Scientist: The target is a carboxypeptidase regulatory-like domain-containing protein from Armatimonadota, and the sequence may cover just one of its domains. The binder is an antibody Fv, with a heavy chain (HC) and a light chain (LC), each numbered straight along the sequence.
Target sequence: MKYVTVRVIDSNGRPQSDVRVSLLVYQTLASGMKTPQYTSSNGEANFDLDIDQFAEISVYVKGEERISRGSVKAEYRIIV
Starting binder, HC then LC: VH: QVQLLESGAELARPGASVKLSCKASGYTFTKSFMQWVRQRPGQGLEWIGAIDPKNGNTRYSQKFKGKATLTADTSSSTASMQLSSLASEDSAVYYCAREVDGNFYWGQGTSVTVSS VL: DIQMTQSPSSLSASLGGKVTITCKANQDIHKVVAWYQHKPGKGPRLLIYYASSLQSGISSRFSGSGSGRDYSFSISNLEPEDAATYYCLQNFSEPVTFGGGTKLEIK

Here is the predicted structure of the unmutated complex.
Amino acid sequence: MKYVTVRVIDSNGRPQSDVRVSLLVYQTLASGMKTPQYTSSNGEANFDLDIDQFAEISVYVKGEERISRGSVKAEYRIIV
Amino acid sequence: QVQLLESGAELARPGASVKLSCKASGYTFTKSFMQWVRQRPGQGLEWIGAIDPKNGNTRYSQKFKGKATLTADTSSSTASMQLSSLASEDSAVYYCAREVDGNFYWGQGTSVTVSS
Amino acid sequence: DIQMTQSPSSLSASLGGKVTITCKANQDIHKVVAWYQHKPGKGPRLLIYYASSLQSGISSRFSGSGSGRDYSFSISNLEPEDAATYYCLQNFSEPVTFGGGTKLEIK
């Protein structure tokens, strides 16, 4: 189990609420999208990932790729 | 065993409102969005909207804003959709669907017939 | 909004044969497409998700492929119970949208 937080802020550091965030997960046998989450009032979207140690993800905010496929990190900061 | 049990068929007059229910069992109700979709006779599928039972937040298709109202009751694990100002074009089968990782797992559907 | 153009709208095929159904999106949906079987009186049933992944409990006679905007779904070794309407669904971007459906008849 791996926990991932995506924080969405504007260029002034203000959290952005109600923003759709999607993770695409890349694994040998179980690639796919995790259920999209919408950011809370503090600009956070949280994901519980049941993934192996070699899994990679990409992060989409408002349908646009913001983090290209790579190793899974606990936290991402996305400026919109 | 995961089940979505939708309420029974509805017959309504134009201008009335109906409330459809979808009782979930076999999973943690608050961990999945509940989706709503309709199919008019002889037509394809149309997305109506979704509710996050954890916090009550809703998303609606533009076509259904003002027509559909989605709610969820966590104490009974029941999602509901109210359809207002019914017209003949609202006659359809209405589905609830549990969403897991972007994929839909559907109930059996509820028929709504609007006739004068 | 993402439009899903599904073809053909209907087709007939013989037992033991193979059919292929396509969906084309008007923009990249990054394989976030699923294929559902719908029979009258029942809710749709998930067959294929993420373009090519077979849902648990579904026969390997069903398959899917594609990337970008172009996706295909196939049924091999057709059986009588395959008569149904098939839909693609994209959930990459809101609103959720469906292909127009393909009615498959087995002759």
Where does the binder sit?

Colleague: It sits on a patch built from strands and loops. Asp18, Arg20, Tyr38 and Tyr60 of the target lie in strands, while Ser31 to Thr35 and Gly63 lie in loops. The patch mixes charge, aromatic rings and small loop residues. On the HC, Arg59 forms a salt bridge with target Asp18, Asp101 forms one with target Lys34, and Phe33 rests on Thr35 and Tyr38. On the LC, His30 bonds to Tyr60, Tyr50 covers Ser31 and Gly32, and Glu94 bonds to Tyr38. Keep in mind that the structures and the binding verdicts are all computed, not measured.

Scientist: Start with LC F92L, in CDR-L3. Phe92 hydrogen-bonds to target Arg20 through its backbone and lies against Tyr60 and Gly63. If the binder carried F92L, would its predicted binding to the target get stronger?

Colleague: Yes, it is predicted to get stronger, by a plain margin, so F92L joins the baseline. Leu92 keeps the backbone bond to Arg20 and the contact with Tyr60, but gives up Gly63. The contacts alone don't explain a gain; perhaps a smaller greasy side chain simply fits better here.

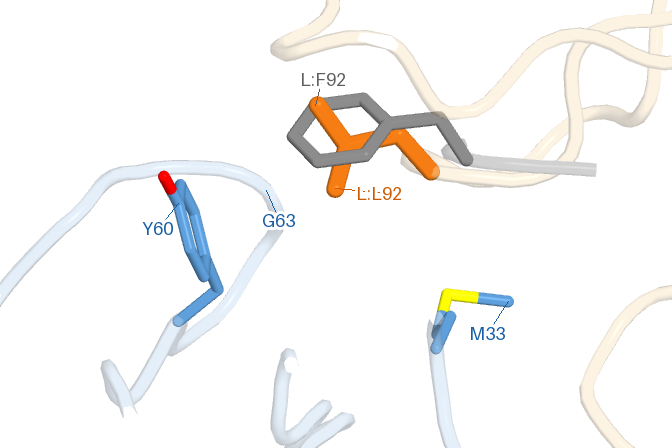
Close-up of LC F92L, with the old side chain in gray, the new one in orange, and target residues Met33, Tyr60 and Gly63 in blue. Only one of the repeated predictions is pictured each time, with dashes for its possible hydrogen bonds; the text goes by what most predictions agree on, which may be fewer bonds.

Scientist: Next door is LC N91W. Asn91 bonds to target Arg20 through both backbone and side chain, and touches Met33. What is the predicted verdict on N91W?

Colleague: Beneficial, as modelled, and again plainly so. Trp91 enters the baseline. It keeps the backbone bond to Arg20, loses the side-chain one, and spreads over Arg20, Met33 and Pro36. LC Glu94 also comes to lie against Arg20 and Tyr38. The likely reason is size: a broad aromatic ring covers more of the target than Asn can.

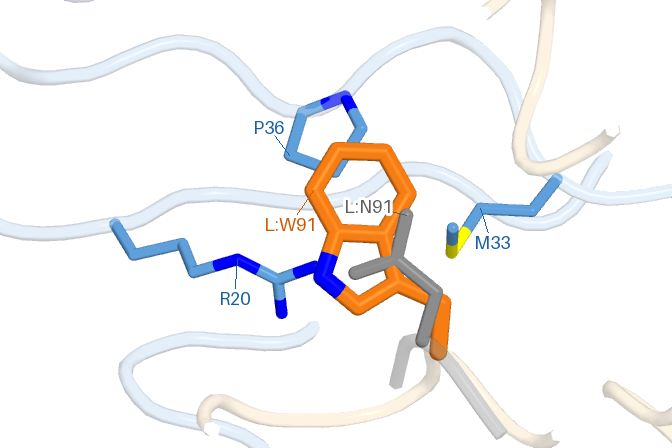
Close-up of LC N91W with target residues Arg20, Met33 and Pro36.

Scientist: Now a triple mutant: HC R59S in CDR-H2, LC Y50R in CDR-L2 and LC L92R in CDR-L3. Arg59 holds target Asp18 by a salt bridge and rests on Tyr38, Tyr50 covers Ser31 and Gly32, and Leu92 touches Tyr60 and bonds to Arg20 by its backbone. Evaluate the effect of these three on the predicted affinity.

Colleague: Predicted affinity decreases, by a large margin, and the baseline is unchanged. The model can't settle on a reliable placement, so there are no new contacts to read. One plausible factor is charge, since two new arginines land on a surface that already has Arg20 and Lys34. With three mutations at once, none can be singled out.

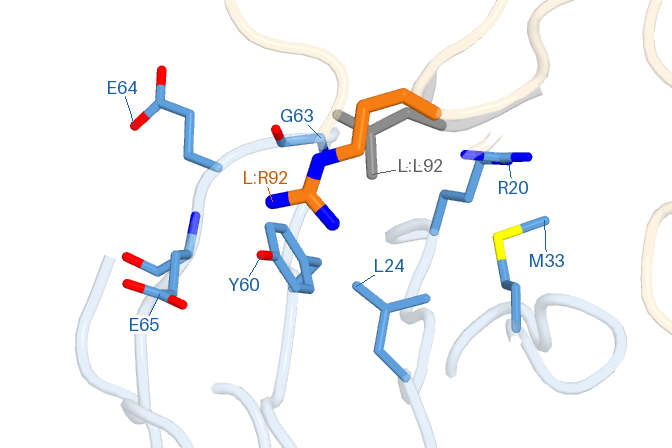
Close-up of LC L92R, laid onto the earlier design's pose, with target residues Arg20, Leu24, Met33, Tyr60, Gly63, Glu64 and Glu65.

Scientist: Take HC G102V, in CDR-H3. Gly102 has only a marginal contact with target Met33. Imagine a version of this binder that differs from the baseline only by G102V. How would its predicted affinity compare?

Colleague: Lower than the baseline's, the prediction says, and clearly so. The mutant is dropped. Val102 does reach Met33 and Pro36, and LC Tyr50 gains Leu24. In exchange, HC Phe33 loses Thr35, LC Val32 loses Leu24 and LC Trp91 loses Pro36. The added side chain probably crowds a tight spot and shifts its neighbors.

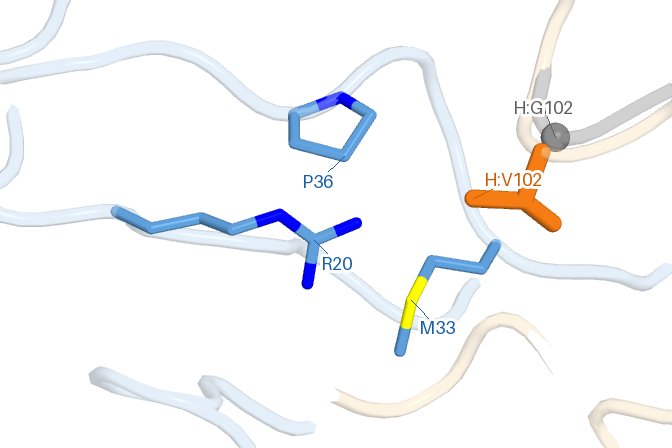
Close-up of HC G102V with target residues Arg20, Met33 and Pro36.

Scientist: Another triple: HC R59A, LC Y50S and LC L92S. The old contacts are the Asp18 salt bridge and Tyr38 for Arg59, Ser31 and Gly32 for Tyr50, and Tyr60 plus the backbone bond to Arg20 for Leu92. If this variant were made, would it be expected to lose grip on the target?

Colleague: Yes, its grip is expected to loosen, and by a lot. The baseline stands. Once more no dependable placement emerges. All three replacements are small, so lost contact area is a fair guess, but the blame can't be divided among them.

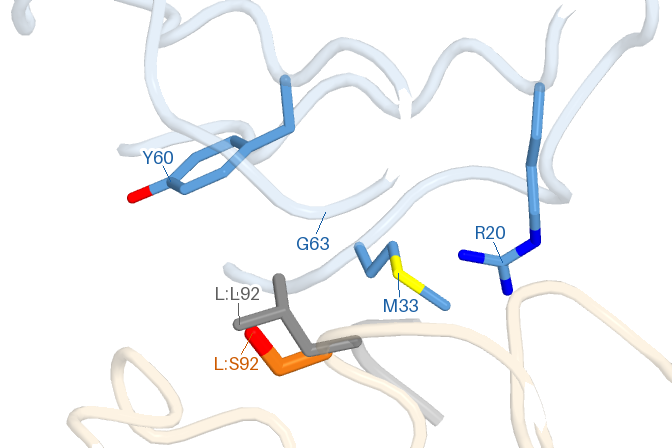
Close-up of LC L92S, laid onto the earlier design's pose, with target residues Arg20, Met33, Tyr60 and Gly63.

Scientist: Then LC S93N, in CDR-L3. Ser93 only grazes target Arg20 and Gly63. If the binder carried S93N, would its predicted binding get stronger?

Colleague: No, it is predicted to stay about the same, and the baseline keeps Ser93. Asn93 does find partners: its side chain bonds to the backbone of Lys62 and it lies against Lys62 and Gly63. LC Glu94 gains a salt bridge with Arg20 and LC Tyr50 gains Leu24, but LC Leu92 loses its backbone bond to Arg20. Gains and loss may roughly cancel.

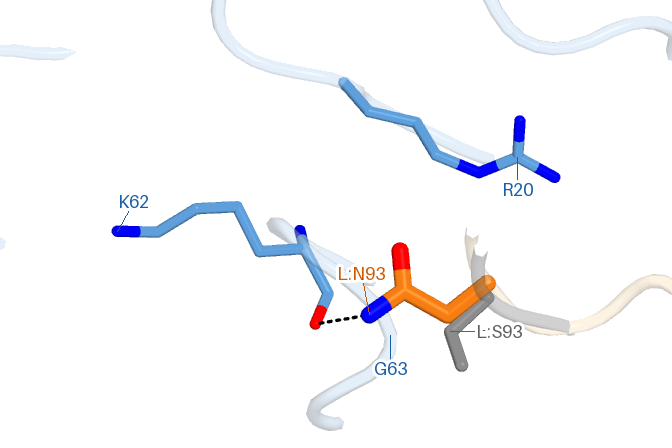
Close-up of LC S93N with target residues Arg20, Lys62 and Gly63.

Scientist: A light-chain triple: Y50I, S93R and E94R. Tyr50 covers target Ser31 and Gly32, Ser93 grazes Arg20 and Gly63, and Glu94 lies on Arg20 and Tyr38 with a hydrogen bond to Tyr38. What is the predicted verdict?

Colleague: Detrimental, with a large predicted loss, so nothing carries over. The pose is not trustworthy enough to describe contacts. Swapping an acid for a base beside target Arg20 likely invites repulsion, though the combination hides how much each mutation matters.

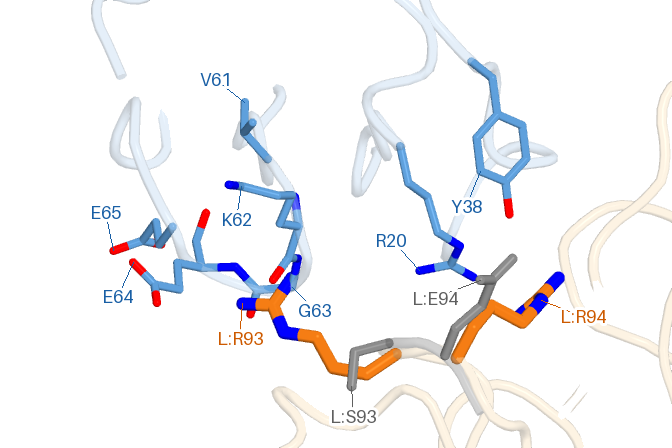
Close-up of LC S93R and E94R, laid onto the earlier design's pose, with target residues Arg20, Tyr38, Val61, Lys62, Gly63, Glu64 and Glu65.

Scientist: HC R59S now comes alone. Arg59 has its salt bridge with target Asp18 and its contact with Tyr38. Evaluate the effect of R59S on the predicted affinity.

Colleague: Predicted affinity decreases, plainly but less drastically than in the triple that contained it. Arg59 stays in the baseline. Ser59 merely brushes Tyr38, and the salt bridge is gone. LC Glu94 also loses Tyr38, while LC Tyr50 gains Leu24 and LC Trp91 gains Thr35. The simplest reading is that Asp18 is left without its positive partner.

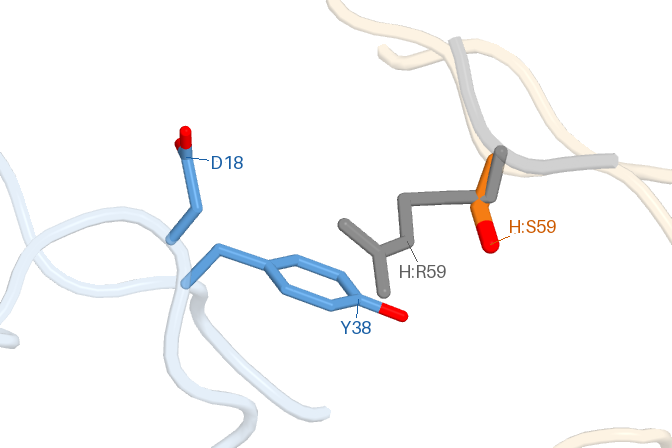
Close-up of HC R59S with target residues Asp18 and Tyr38.

Scientist: Next, HC F33Y in CDR-H1, HC E99H in CDR-H3 and LC S93Y. Phe33 rests on target Thr35 and Tyr38, Glu99 touches Thr35, and Ser93 grazes Arg20 and Gly63. Imagine a binder that differs from the baseline only by these three. How would its predicted affinity compare?

Colleague: Far lower than the baseline's, according to the model, so the baseline holds. No pose is firm enough to show what the new residues touch. E99H removes a negative charge near a positively charged stretch of target, which may hurt, but the mutant can't separate that from the other two changes.

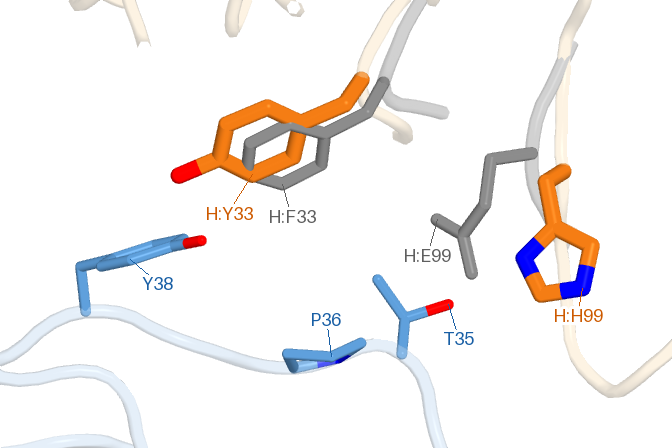
Close-up of HC F33Y and E99H, laid onto the earlier design's pose, with target residues Thr35, Pro36 and Tyr38.

Scientist: Consider HC R59Y with LC W91Y and LC S93W. Arg59 pairs with target Asp18 and rests on Tyr38. Trp91 bonds to Arg20 by its backbone and covers Arg20, Met33 and Pro36. Ser93 has its slight contact with Arg20 and Gly63. Would this variant be expected to lose grip?

Colleague: Yes, a much looser grip is expected, and the mutant is set aside. The model offers no convincing placement. R59Y gives up the charge that pairs with Asp18, a likely contributor, though the other two mutations may matter as well.

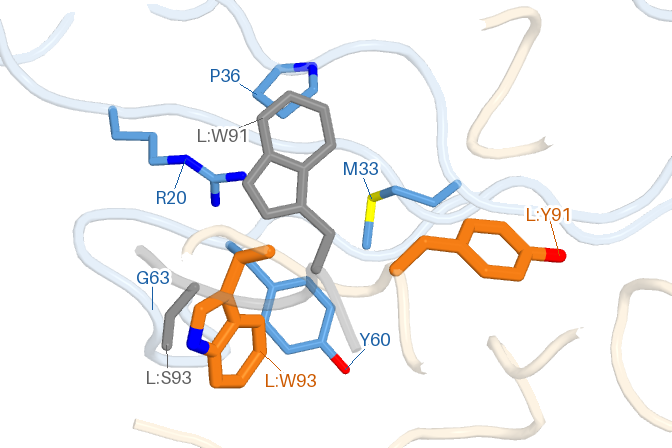
Close-up of LC W91Y and S93W with target residues Arg20, Met33, Pro36, Tyr60 and Gly63.

Scientist: Back to HC Gly102, which just reaches target Met33, this time with G102D. If the binder carried it, would its predicted binding get stronger?

Colleague: No, it is predicted to weaken instead, and severely. Gly102 remains. The complex can't be placed with confidence, so no contacts can be cited. Like Val, Asp puts a side chain where Gly has none, so crowding is again the likely problem.

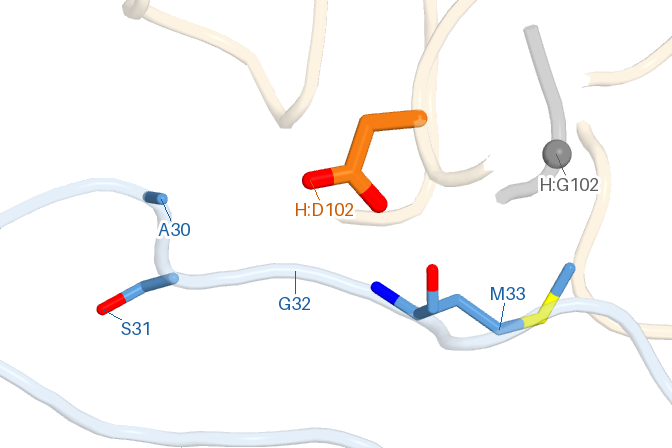
Close-up of HC G102D, laid onto the earlier design's pose, with target residues Ala30, Ser31, Gly32 and Met33.

Scientist: And LC S93Q? Ser93 makes only light contact with target Arg20 and Gly63. What is the predicted verdict on S93Q?

Colleague: Neutral, as predicted, so the baseline keeps Ser93. Gln93 settles against Gly63 and nothing else changes notably. One modest contact with a glycine is probably worth little.

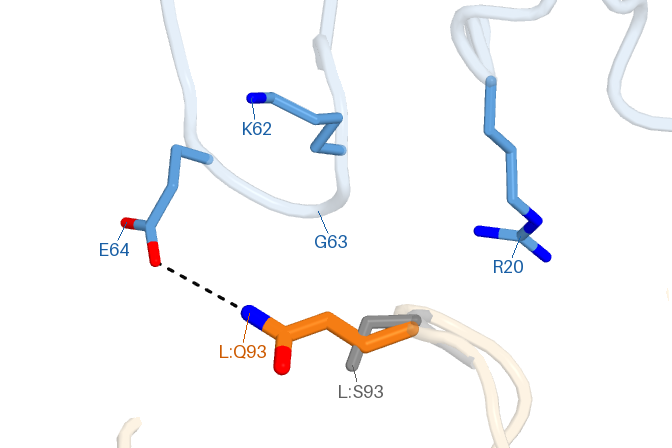
Close-up of LC S93Q with target residues Arg20, Lys62, Gly63 and Glu64.

Scientist: LC Y49K moves into the framework, just before CDR-L2. Tyr49 has a faint contact with target Ser31. Evaluate the effect of Y49K on the predicted affinity.

Colleague: Predicted affinity decreases sharply, and Tyr49 stays. The model loses its reliable pose. So faint a contact doesn't account for so large a drop. Perhaps the aromatic ring matters more for supporting the binder's own loops than for touching the target.

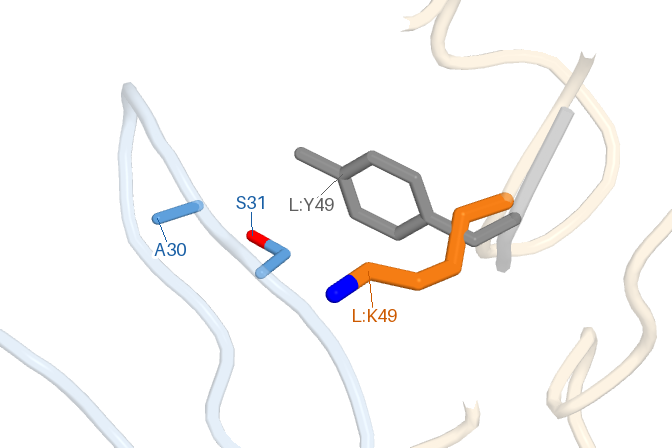
Close-up of LC Y49K, laid onto the earlier design's pose, with target residues Ala30 and Ser31.

Scientist: One residue along is LC Y50D. Tyr50 lies over target Ser31 and Gly32. Imagine a version that differs from the baseline only by Y50D. How would its predicted affinity compare?

Colleague: Much lower than the baseline's, by prediction, so Tyr50 is retained. No dependable pose survives. Here the mutation stands alone, so the loss belongs to it: a small charged side chain probably can't replace the broad ring over those loop residues.

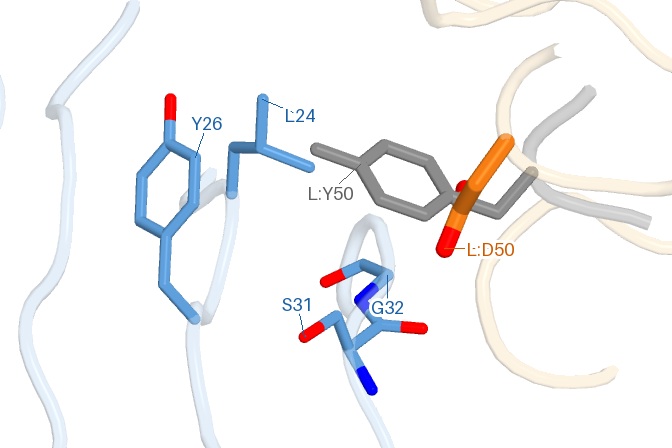
Close-up of LC Y50D with target residues Leu24, Tyr26, Ser31 and Gly32.

Scientist: A further triple: HC D101S in CDR-H3, LC W91R and LC S93G. Asp101 has a salt bridge with target Lys34 and hydrogen bonds with Thr35 through both backbone and side chain. Trp91 covers Arg20, Met33 and Pro36 and bonds to Arg20 by its backbone, and Ser93 grazes Arg20 and Gly63. Would this variant be expected to lose its grip?

Colleague: Yes, its grip is expected to loosen greatly, and the baseline is kept. The placement is too uncertain to list contacts. D101S removes the acid that pairs with Lys34, and W91R sets a positive charge near Arg20. Both look unfavorable, but their shares can't be separated.

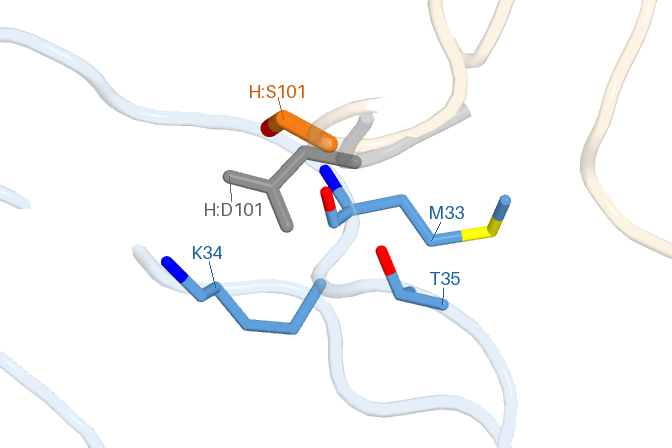
Close-up of HC D101S, laid onto the earlier design's pose, with target residues Met33, Lys34 and Thr35.

Scientist: Now HC F33Y with LC W91N and LC S93M. Phe33 touches target Thr35 and Tyr38. Trp91 covers Arg20, Met33 and Pro36 and has its backbone bond to Arg20. Ser93 grazes Arg20 and Gly63. If the binder carried all three, would its predicted binding get stronger?

Colleague: Yes, it is predicted to get much stronger, and all three mutations enter the baseline. Tyr33 keeps Thr35 and Tyr38, adds Pro36, and its side chain bonds to the Pro36 backbone. Asn91 regains its side-chain bond to Arg20, keeps the backbone one and touches Met33. Met93 lies against Gly63, and LC Glu94 gains a salt bridge with Arg20. The extra polar bonds may drive the gain, but the credit belongs to the set.

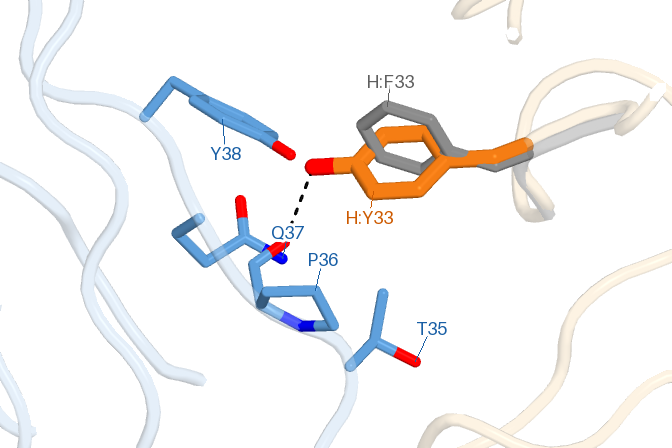
Close-up of HC F33Y with target residues Thr35, Pro36, Gln37 and Tyr38.

Scientist: LC Tyr49 again, with its slight touch on target Ser31, this time as Y49G. What is the predicted verdict on Y49G?

Colleague: Detrimental, with a large predicted loss, so the baseline is unchanged. Gly49 has no lasting contact with the target, and HC Asp101 picks up Met33. As with Lys, the aromatic ring is gone, which fits a supporting role for Tyr49, though the contacts don't prove it.

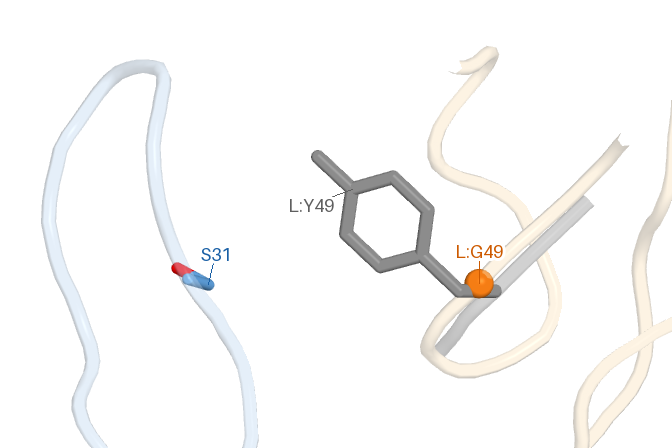
Close-up of LC Y49G with target residue Ser31.

Scientist: So which design is best overall?

Colleague: The mutant with HC F33Y, LC W91N and LC S93M, built on F92L. Against the starting binder it carries HC F33Y, LC F92L and LC S93M, since LC position 91 is back to Asn. Its predicted binding is far better than the start's, and its modelled interface is confident.
Best design, HC then LC: VH: QVQLLESGAELARPGASVKLSCKASGYTFTKSYMQWVRQRPGQGLEWIGAIDPKNGNTRYSQKFKGKATLTADTSSSTASMQLSSLASEDSAVYYCAREVDGNFYWGQGTSVTVSS VL: DIQMTQSPSSLSASLGGKVTITCKANQDIHKVVAWYQHKPGKGPRLLIYYASSLQSGISSRFSGSGSGRDYSFSISNLEPEDAATYYCLQNLMEPVTFGGGTKLEIK

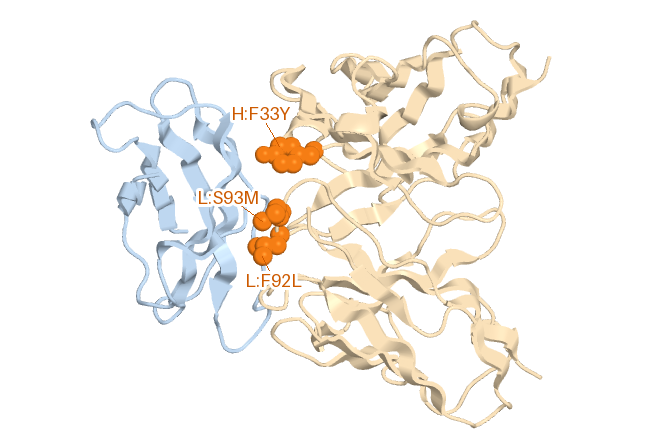
The whole final complex, with the target in pale blue, the binder in pale orange, and the side chains that differ from the start as orange spheres.

Scientist: What does this target want from a binder?

Colleague: The predictions favor matching its charges first. Target Asp18 wants a positive partner, and HC Arg59 fills that role; Ser there is worse even alone. Lys34 and Arg20 want acids, supplied by HC Asp101 and LC Glu94, although those two were replaced only in combinations.

The loop at Ser31 and Gly32 favors a broad aromatic ring at LC 50. Asp fails there alone, and Ile, Arg and Ser appear only in failed combinations. LC Tyr49 is best left alone, since both Lys and Gly cost heavily. HC Gly102 should stay without a side chain, as Val hurts and Asp hurts more.

In CDR-L3, Leu at 92 is favored over Phe. Position 91 depends on its surroundings: Trp beats Asn in one background, yet Asn returns in the best design alongside two other mutations. Position 93 is tolerant of Asn and Gln, and Met is seen only in the winning set. At HC 33, Tyr offers a polar bond to Pro36, but it sits in one failed triple and one successful one, so its own worth is unsettled.

What to avoid, as far as the predictions go, is losing the charge at HC 59, adding bulk at HC 102, or giving up the rings at LC 49 and 50. Extra positive charge near Arg20 also looks risky, though it was only tried in combinations.